Client: My target is bacterial glucosyl-3-phosphoglycerate phosphatase: MVSLKQKEFYFIRHGQTDHNCGKIEGEHLDIPLNKKGRSQAIAIEPLVTNLPLLLVWSSPLKRAKETADILLHKLSLERVETVEFSECTVAIWEKMREGERAESIESFLQTVTMGLERVLTEKGPSLIIAHGGIYFAICKILGIPTDGIIDNCVPVRFYFDKKEYLWQIGDCT

My starting binder is a nanobody: QVQLVESGGALVQPGGSLRLSCAASGFSLSFVVVRWYRQAPGKEREWVAGMNTFIEQISYEDSVKGRFTISRDDARNTVYLQMNSLKPEDTAVYYCNVAFLGQYWGQGTQVTVSS

Predicted structure:
């Protein structure tokens, strides 16, 4: 039985890649940031510096690692490379949005839950740097309504509302 | 299209029992958080119980712990709220809530505990 602690944390979807903007086609599992993606990460570095972070958790994929490299280059924060936050397939993404039951979705969500449990157990607040599919999975796990759309390099705050007894998302401003 | 339908509300004497149902269509309850809320006349809606069906984590509001039990039936795509040892202060409209693409609520089912 998993018990998720009700602690706030932050999330950033990696910067833009050429696949995200349609300049390349096909399934490129480990695509790096493009020029705009690097600029996006640079632009939010001052905001990230002002967050009360103790720990950063990064997907092992290039686009997430490069985003983390840019955001953390002036910071002395511990960084945990977290395979549990690797992006899902297009098929899993589509099935999750349809609300259908599938073993592949269960397996993906179980994996993300393991990563999230570690994040919430450790001292925080933490920052997760990962992907759109991970954002959607976290929202499903926490019971937050979403269409799964999250912009590249726009920080999101996750927190538990004790009055309504539910998780919510908010801006980092 | 997503629908949630609550049923099972009734008039019952103090100390009695009821089982409420929340049946879903248009999506699976297997991988969402299902919540029960209630609203008494003239009062704000309050959270009663919740089930994260994916990790099987269940939580109850303090005043209902030990009296209410949440469970599910995957074959029927339904979540239940078993309410035992009912008290007059449990009188309310009970609502099922699920978050998916948006917030989804059922129409509510009336529970009345009165002698």
């Amino acid at each position: 039985m998993v018990s998720l602690k009700q602690k706030e944390f932050y999330f950033i979807r990696h910067g833009q890649t050429d696949h995200n903007c349609g300049k390349i086609e096909g399934e490129h599992l480990d695509i790096p940031l493009n020029k705009k993606g690097r600029s996006q990460a640079i632009a939010i570095e001052p905001l990230v510096t002002n967050l009360p972070l103790l720990l950063v958790w990064s997907s092992p994929l290039k686009r997430a690692k490069e985003t983390a490299d840019i955001l953390l280059h002036k910071l002395s924060l511990e960084r945990v490379e977290t395979v549990e936050f690797s992006e899902c397939t297009v098929a899993i993404w589509e099935k999750m949005r349809e609300g259908e039951r599938a073993e592949s979705i269960e397996s993906f969500l179980q994996t993300v839950t393991m990563g999230l449990e570690r994040v919430l157990t450790e001292k925080g607040p933490s920052l997760i740097i990962a992907h759109g599919g991970i954002y959607f999975a976290i929202c499903k796990i926490l019971g937050i309504p979403t269409d799964g759309i999250i912009d590249n390099c726009v920080p999101v705050r996750f927190y538990f509302d004790k009055k309504e007894y539910l998780w919510q998302i908010g801006d980092c401003t | 299209q997503v629908q949630l339908v609550e049923s099972g509300g009734a008039l019952v004497q103090p100390g009695g029992s009821l089982r409420l149902s929340c049946a879903a269509s248009g999506f699976s309850l297997s991988f969402v958080v299902v919540r029960w809320y209630r609203q008494a006349p003239g009062k704000e809606r309050e959270w009663v119980a919740g089930m994260n069906t994916f990790i099987e984590q269940i939580s109850y509001e303090d005043s209902v712990k030990g009296r209410f039990t949440i469970s599910r039936d995957d074959a029927r795509n339904t979540v239940y709220l078993q309410m035992n040892s009912l008290k007059p202060e449990d009188t309310a409209v009970y609502y099922c809530n699920v978050a998916f693409l948006g917030q989804y609520w059922g129409q509510g089912t009336q529970v009345t505990v009165s002698s």

How does it sit?

Consultant: Every structure and binding change here is a computed prediction, not an observation. Numbering runs sequentially along each chain, without an antibody scheme.

In CDR1, binder F31 lies against target R101, E106 and L109, while binder V33 and R35 meet target G143. In CDR2, binder F54 rests on the target helix carrying L109. CDR3 follows a target loop, with binder A99 against G143, I144 and P145, and binder F100 sharing a backbone hydrogen bond with T146. Framework Y37 and W47 reach target E164 and Y165.

Client: True or false: the swap F27Y weakens binding.

Consultant: False; predicted binding barely shifts. Binder F27 only grazes target E98 and G99. Tyrosine settles against G99 and hydrogen bonds to target K140, but with no evident benefit. The starting design remains the parent, the best so far, on which the next trial builds.

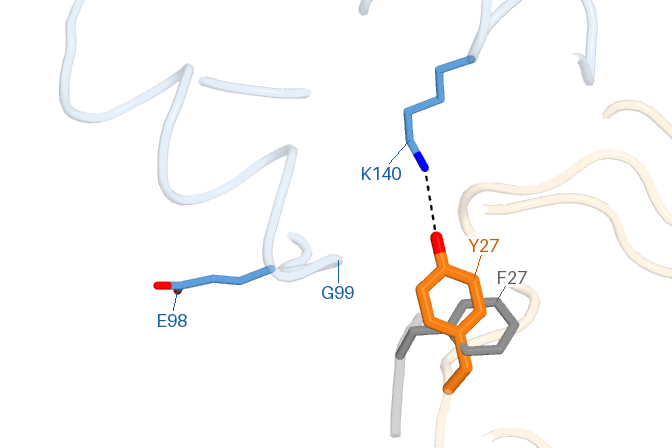
F27Y beside target E98, G99 and K140, with the old side chain gray, the new one orange and target residues blue. Here and below, any dashes link polar atoms that lie close in one sampled model; the text goes by what most predictions agree on, which may be fewer bonds.

Client: Is F100L favourable or unfavourable?

Consultant: Neither; it looks neutral in the prediction. Leucine gives up the ring's contacts with target R97, E98 and G99 but keeps the backbone bond to T146, suggesting the ring is dispensable. The parent stays.

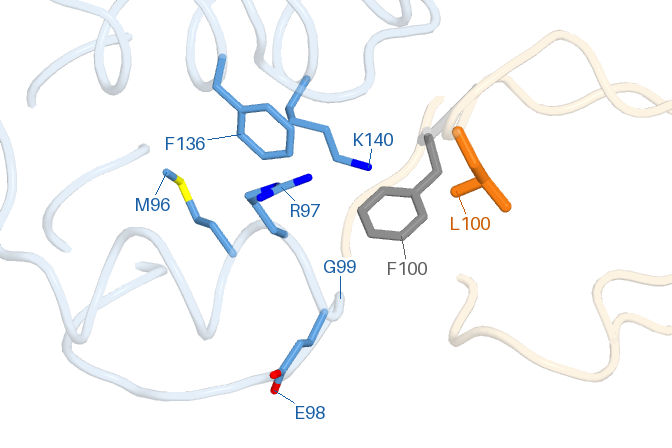
F100L near target R97, E98, G99 and F136.

Client: Would V33Y with A99S bind any differently from the parent?

Consultant: Yes, far more weakly, by prediction. Binder V33 and A99 both lie against the target loop at G143, and the variant has no reliable placement. Tyrosine may be too bulky there, or serine too polar, but this trial cannot separate them. Neither is kept.

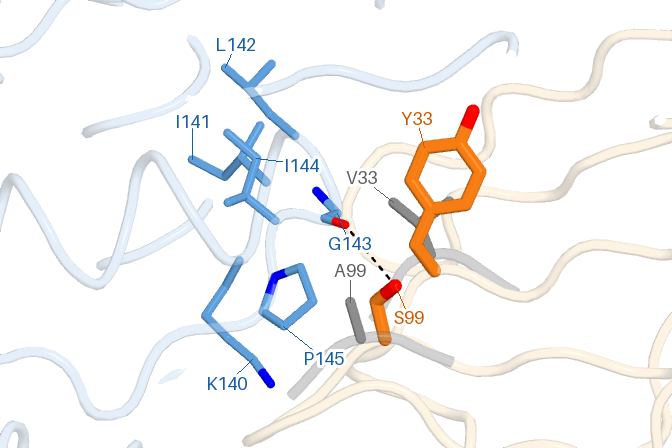
V33Y and A99S near target G143, I144 and P145.

Client: Would binding be better or worse after F31H and L101F?

Consultant: Worse, the prediction says, so both are dropped. In the parent, binder F31 touches target R101, E106 and L109, and binder L101 touches target F136 and D147. The variant's pose is too uncertain to read. A more polar ring at 31 or extra bulk at 101 could be responsible.

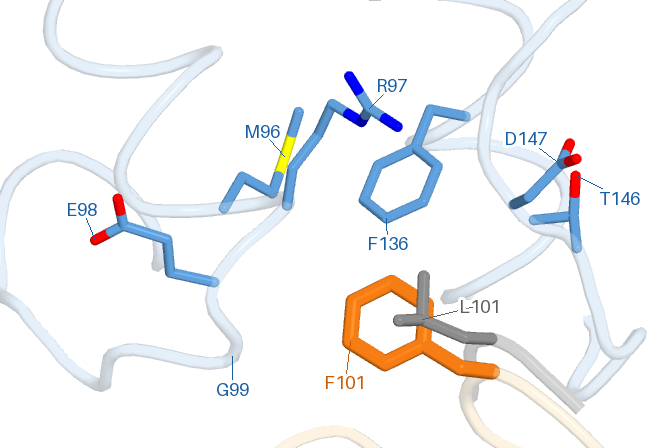
L101F near target F136, T146 and D147.

Client: Describe the effect of V33F, A99L and L101V.

Consultant: Decline, and a large predicted one. No dependable pose emerges. Enlarging both binder residues that meet target G143 plausibly crowds that loop, though no single swap can be blamed. The parent is unchanged.

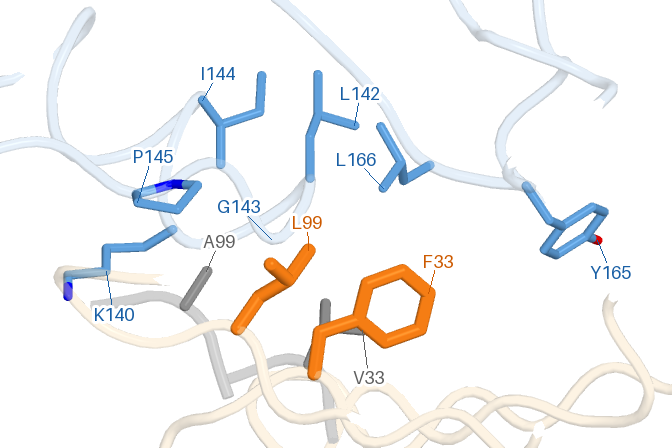
V33F and A99L near target G143, P145 and L166.

Client: What is the net effect of F54L with L101T?

Consultant: A net gain in predicted binding. Binder L54 keeps target L109 and Q110 while letting go of E106. Binder T101 keeps target D147 and loses F136. Smaller side chains may fit more easily, but the contacts don't show which swap helps. This becomes the parent.

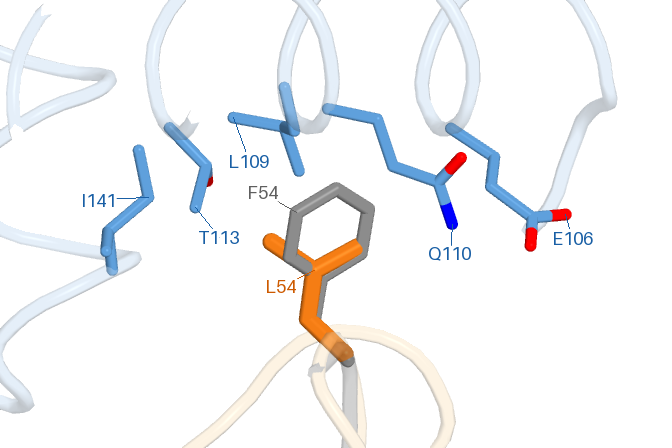
F54L beside target E106, L109 and Q110.

Client: True or false: F100L weakens this parent's binding.

Consultant: False; it is predicted to bind more strongly, and the swap is kept. Again the contacts with target R97, E98 and G99 go and the T146 backbone bond stays. Elsewhere, binder R35 gains contact with target L166 and binder L54 with target I141, while binder F31 loses target I105. Since the same swap is neutral in the starting design, its value seems to depend on the residues at 54 or 101.

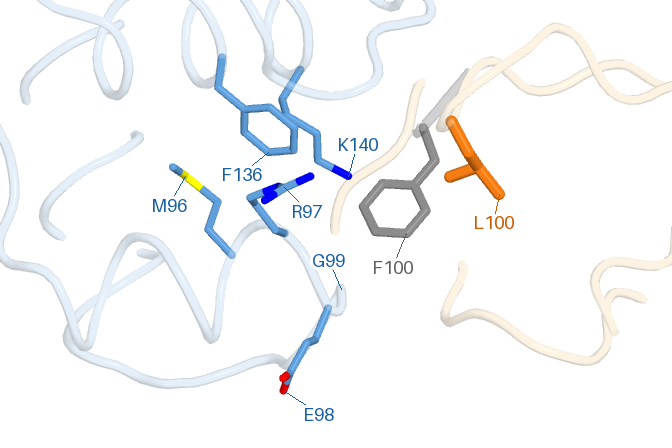
F100L near target R97, E98, G99 and K140.

Client: Are S30D, L100V and G102P together favourable or unfavourable?

Consultant: Strongly unfavourable, as computed. Binder D30 turns serine's hydrogen bond with target R101 into a salt bridge. However, binder V100 loses the backbone bond to target T146, and P102 loses glycine's light touch on target P145. Binder T101 picks up a bond to T146 instead. Branched valine and rigid proline may distort CDR3 at a cost the salt bridge cannot repay. None is carried forward.

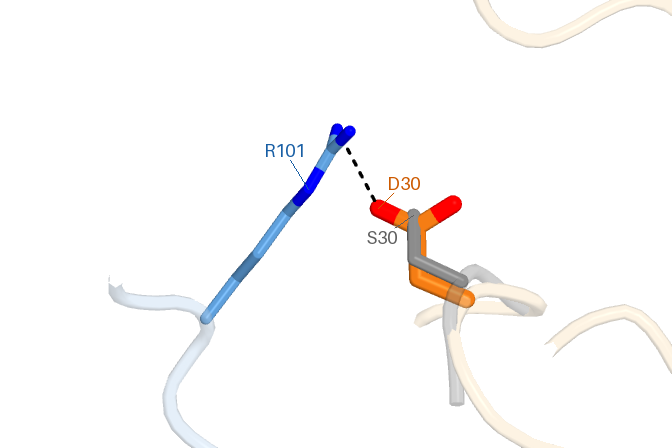
S30D beside target R101.

Client: Would A99T alone make any difference?

Consultant: Yes, modelled binding is far weaker, so alanine stays. Threonine still lies against target I144 and P145 and adds a hydrogen bond to the G143 backbone. But binder R35 loses its own bond to G143, and binder L100 loses its bond to target T146. The space appears too tight for a branched side chain, so the new bond comes at the expense of existing ones.

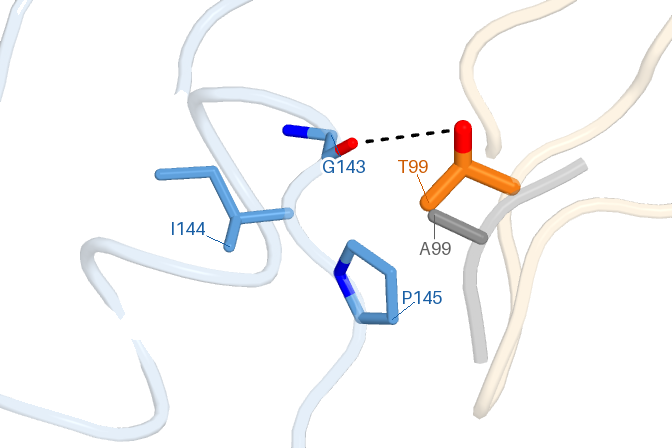
A99T beside target G143, I144 and P145.

Client: Better or worse after G102R?

Consultant: Neither; binding is expected to be similar. Arginine, like glycine, only brushes target P145, so its charge apparently finds no partner. The parent keeps glycine.

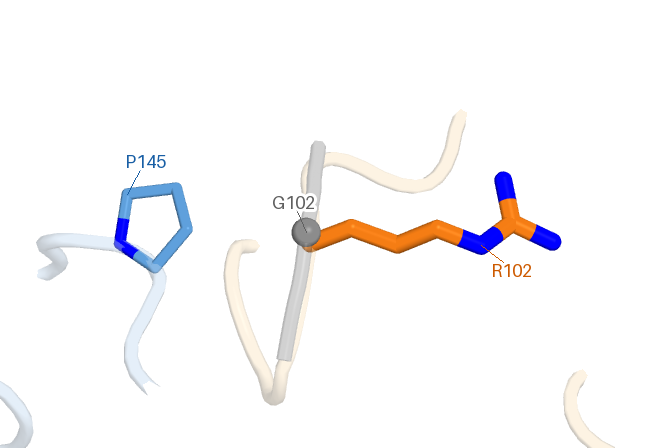
G102R near target P145.

Client: A verdict on L54Y?

Consultant: Decline, in predicted binding. Tyrosine keeps target L109 but trades the hydrophobic I141 for K140, and binder R35 loses contact with target L166. A compact aliphatic side chain seems to suit this nonpolar patch better than a large ring with a polar tip. The swap is dropped.

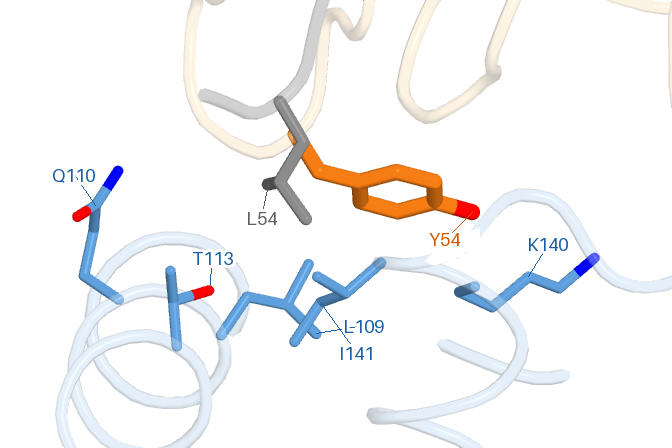
L54Y among target L109, K140 and I141.

Client: What is the net effect of F31W with T101Y?

Consultant: A net loss in computed binding. Binder W31 keeps target R101 and E106 and adds I105. Binder Y101 skims target P145 and T146, as threonine does, and also D147. These contacts don't explain the loss, though either larger side chain might fit awkwardly. The parent stands.

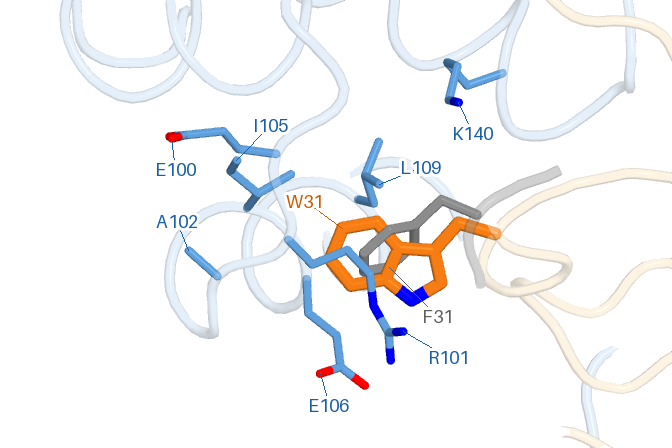
F31W among target R101, I105 and E106.

Client: True or false: L54V with T101V makes a weaker binder.

Consultant: False; the prediction is a stronger one, and it becomes the parent. Binder V54 holds target L109 and I141 just as leucine does, V101 lightly touches the target loop from P145 to D147, and binder F31 regains target I105. Valine may fit more neatly at 54, or replacing threonine's hydroxyl with a methyl may help at 101. The trial doesn't distinguish these.

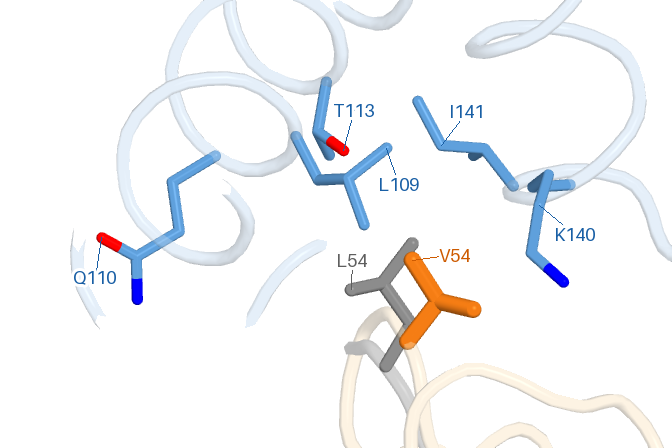
L54V among target L109, T113 and I141.

Client: Are S28W, S30W and G102I favourable or unfavourable?

Consultant: Favourable, by prediction, and all three join the parent. Binder W30 stays against target R101, exchanging serine's hydrogen bond to it for one to the target G99 backbone. Binder W28 only grazes G99, and I102 target P145. Elsewhere, binder Q57 bonds to the target V2 backbone and binder V101 settles on target D147, although binder A99 leaves target G143 and binder R72 nears the like-charged target R101. Tryptophan's broad ring suits an arginine neighbour, but no trial isolates that contribution.

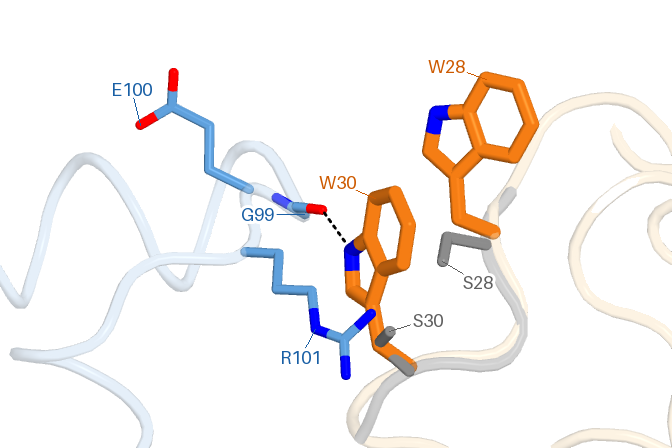
S28W and S30W near target G99, E100 and R101.

Client: Would F31S, V33A and R35D together change binding?

Consultant: Yes, it is predicted to be far weaker, and the variant cannot be placed with confidence. The swaps remove F31's ring from target R101, I105, E106 and L109, shorten V33 beside target G143, and replace the arginine that bonds to G143 with a short acid. Any of these could matter, and none is kept.

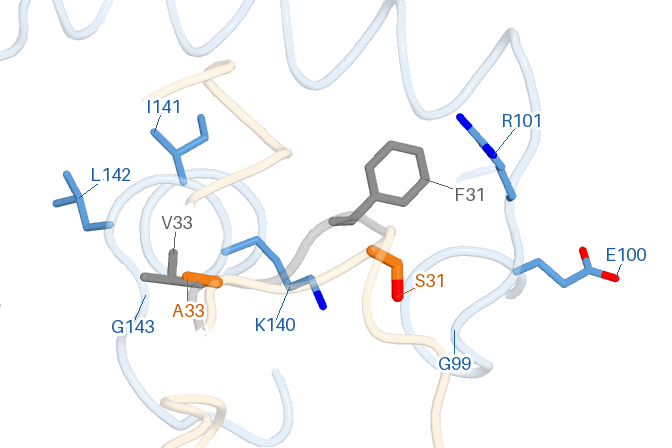
F31S and V33A, with the variant laid onto the parent's pose, near target R101, K140 and G143.

Client: Would it bind better or worse after L100P?

Consultant: Worse, as modelled, so leucine stays. Proline keeps the backbone bond to target T146, presumably through its carbonyl. The losses lie elsewhere: binder F31's hydrogen bond to target K140, binder Q57's to target V2, and binder Q103's contact with target P145. A stiffer CDR3 may shift how the whole nanobody sits.

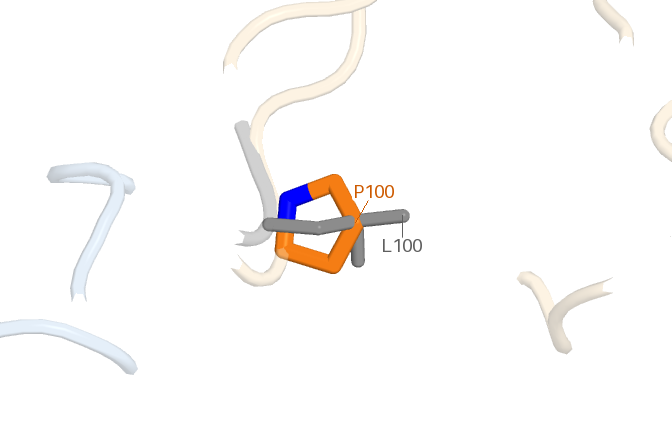
L100P, with no target residue close enough to be drawn.

Client: Which design comes out best overall?

Consultant: The current parent, predicted to bind far better than the start and with a confidently modelled interface. It carries S28W, S30W, F54V, F100L, L101V and G102I: QVQLVESGGALVQPGGSLRLSCAASGFWLWFVVVRWYRQAPGKEREWVAGMNTVIEQISYEDSVKGRFTISRDDARNTVYLQMNSLKPEDTAVYYCNVALVIQYWGQGTQVTVSS

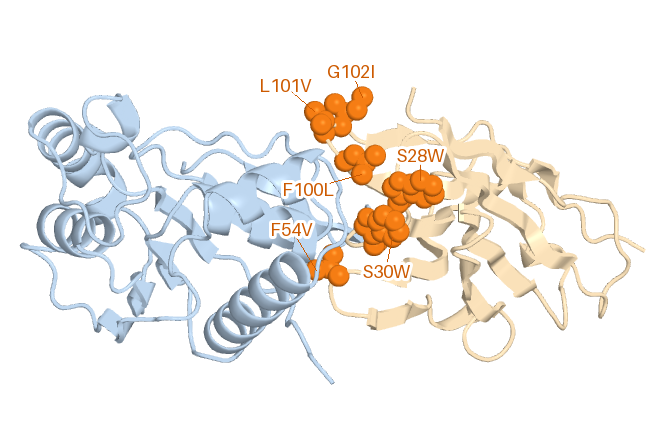
The whole final complex, with the target pale blue, the binder pale orange and side chains that differ from the start as orange spheres.

Client: So what does this target want from a binder?

Consultant: The predictions favour a close fit to the target loop from G143 to D147: a tiny alanine at binder 99, valine at 33, arginine at 35 to bond with G143, and leucine at 100 and valine at 101 pairing their backbones with T146. Against the target helices they favour phenylalanine at 31 and a compact aliphatic residue at 54, with tryptophan at 30 beside target R101. Binder N52, Q57 and Y37 add hydrogen bonds to the target backbone, framework W47 rests on target Y165, and framework E44 and R45 form salt bridges with target K163 and E164.

They disfavour threonine at 99, proline at 100 and tyrosine at 54. Rings at 33 or 101 and replacements for F31 or R35 also look risky, though that evidence comes only from combined swaps. Above all, they favour preserving the hydrogen bonds to the target's backbone over adding a contact that displaces them.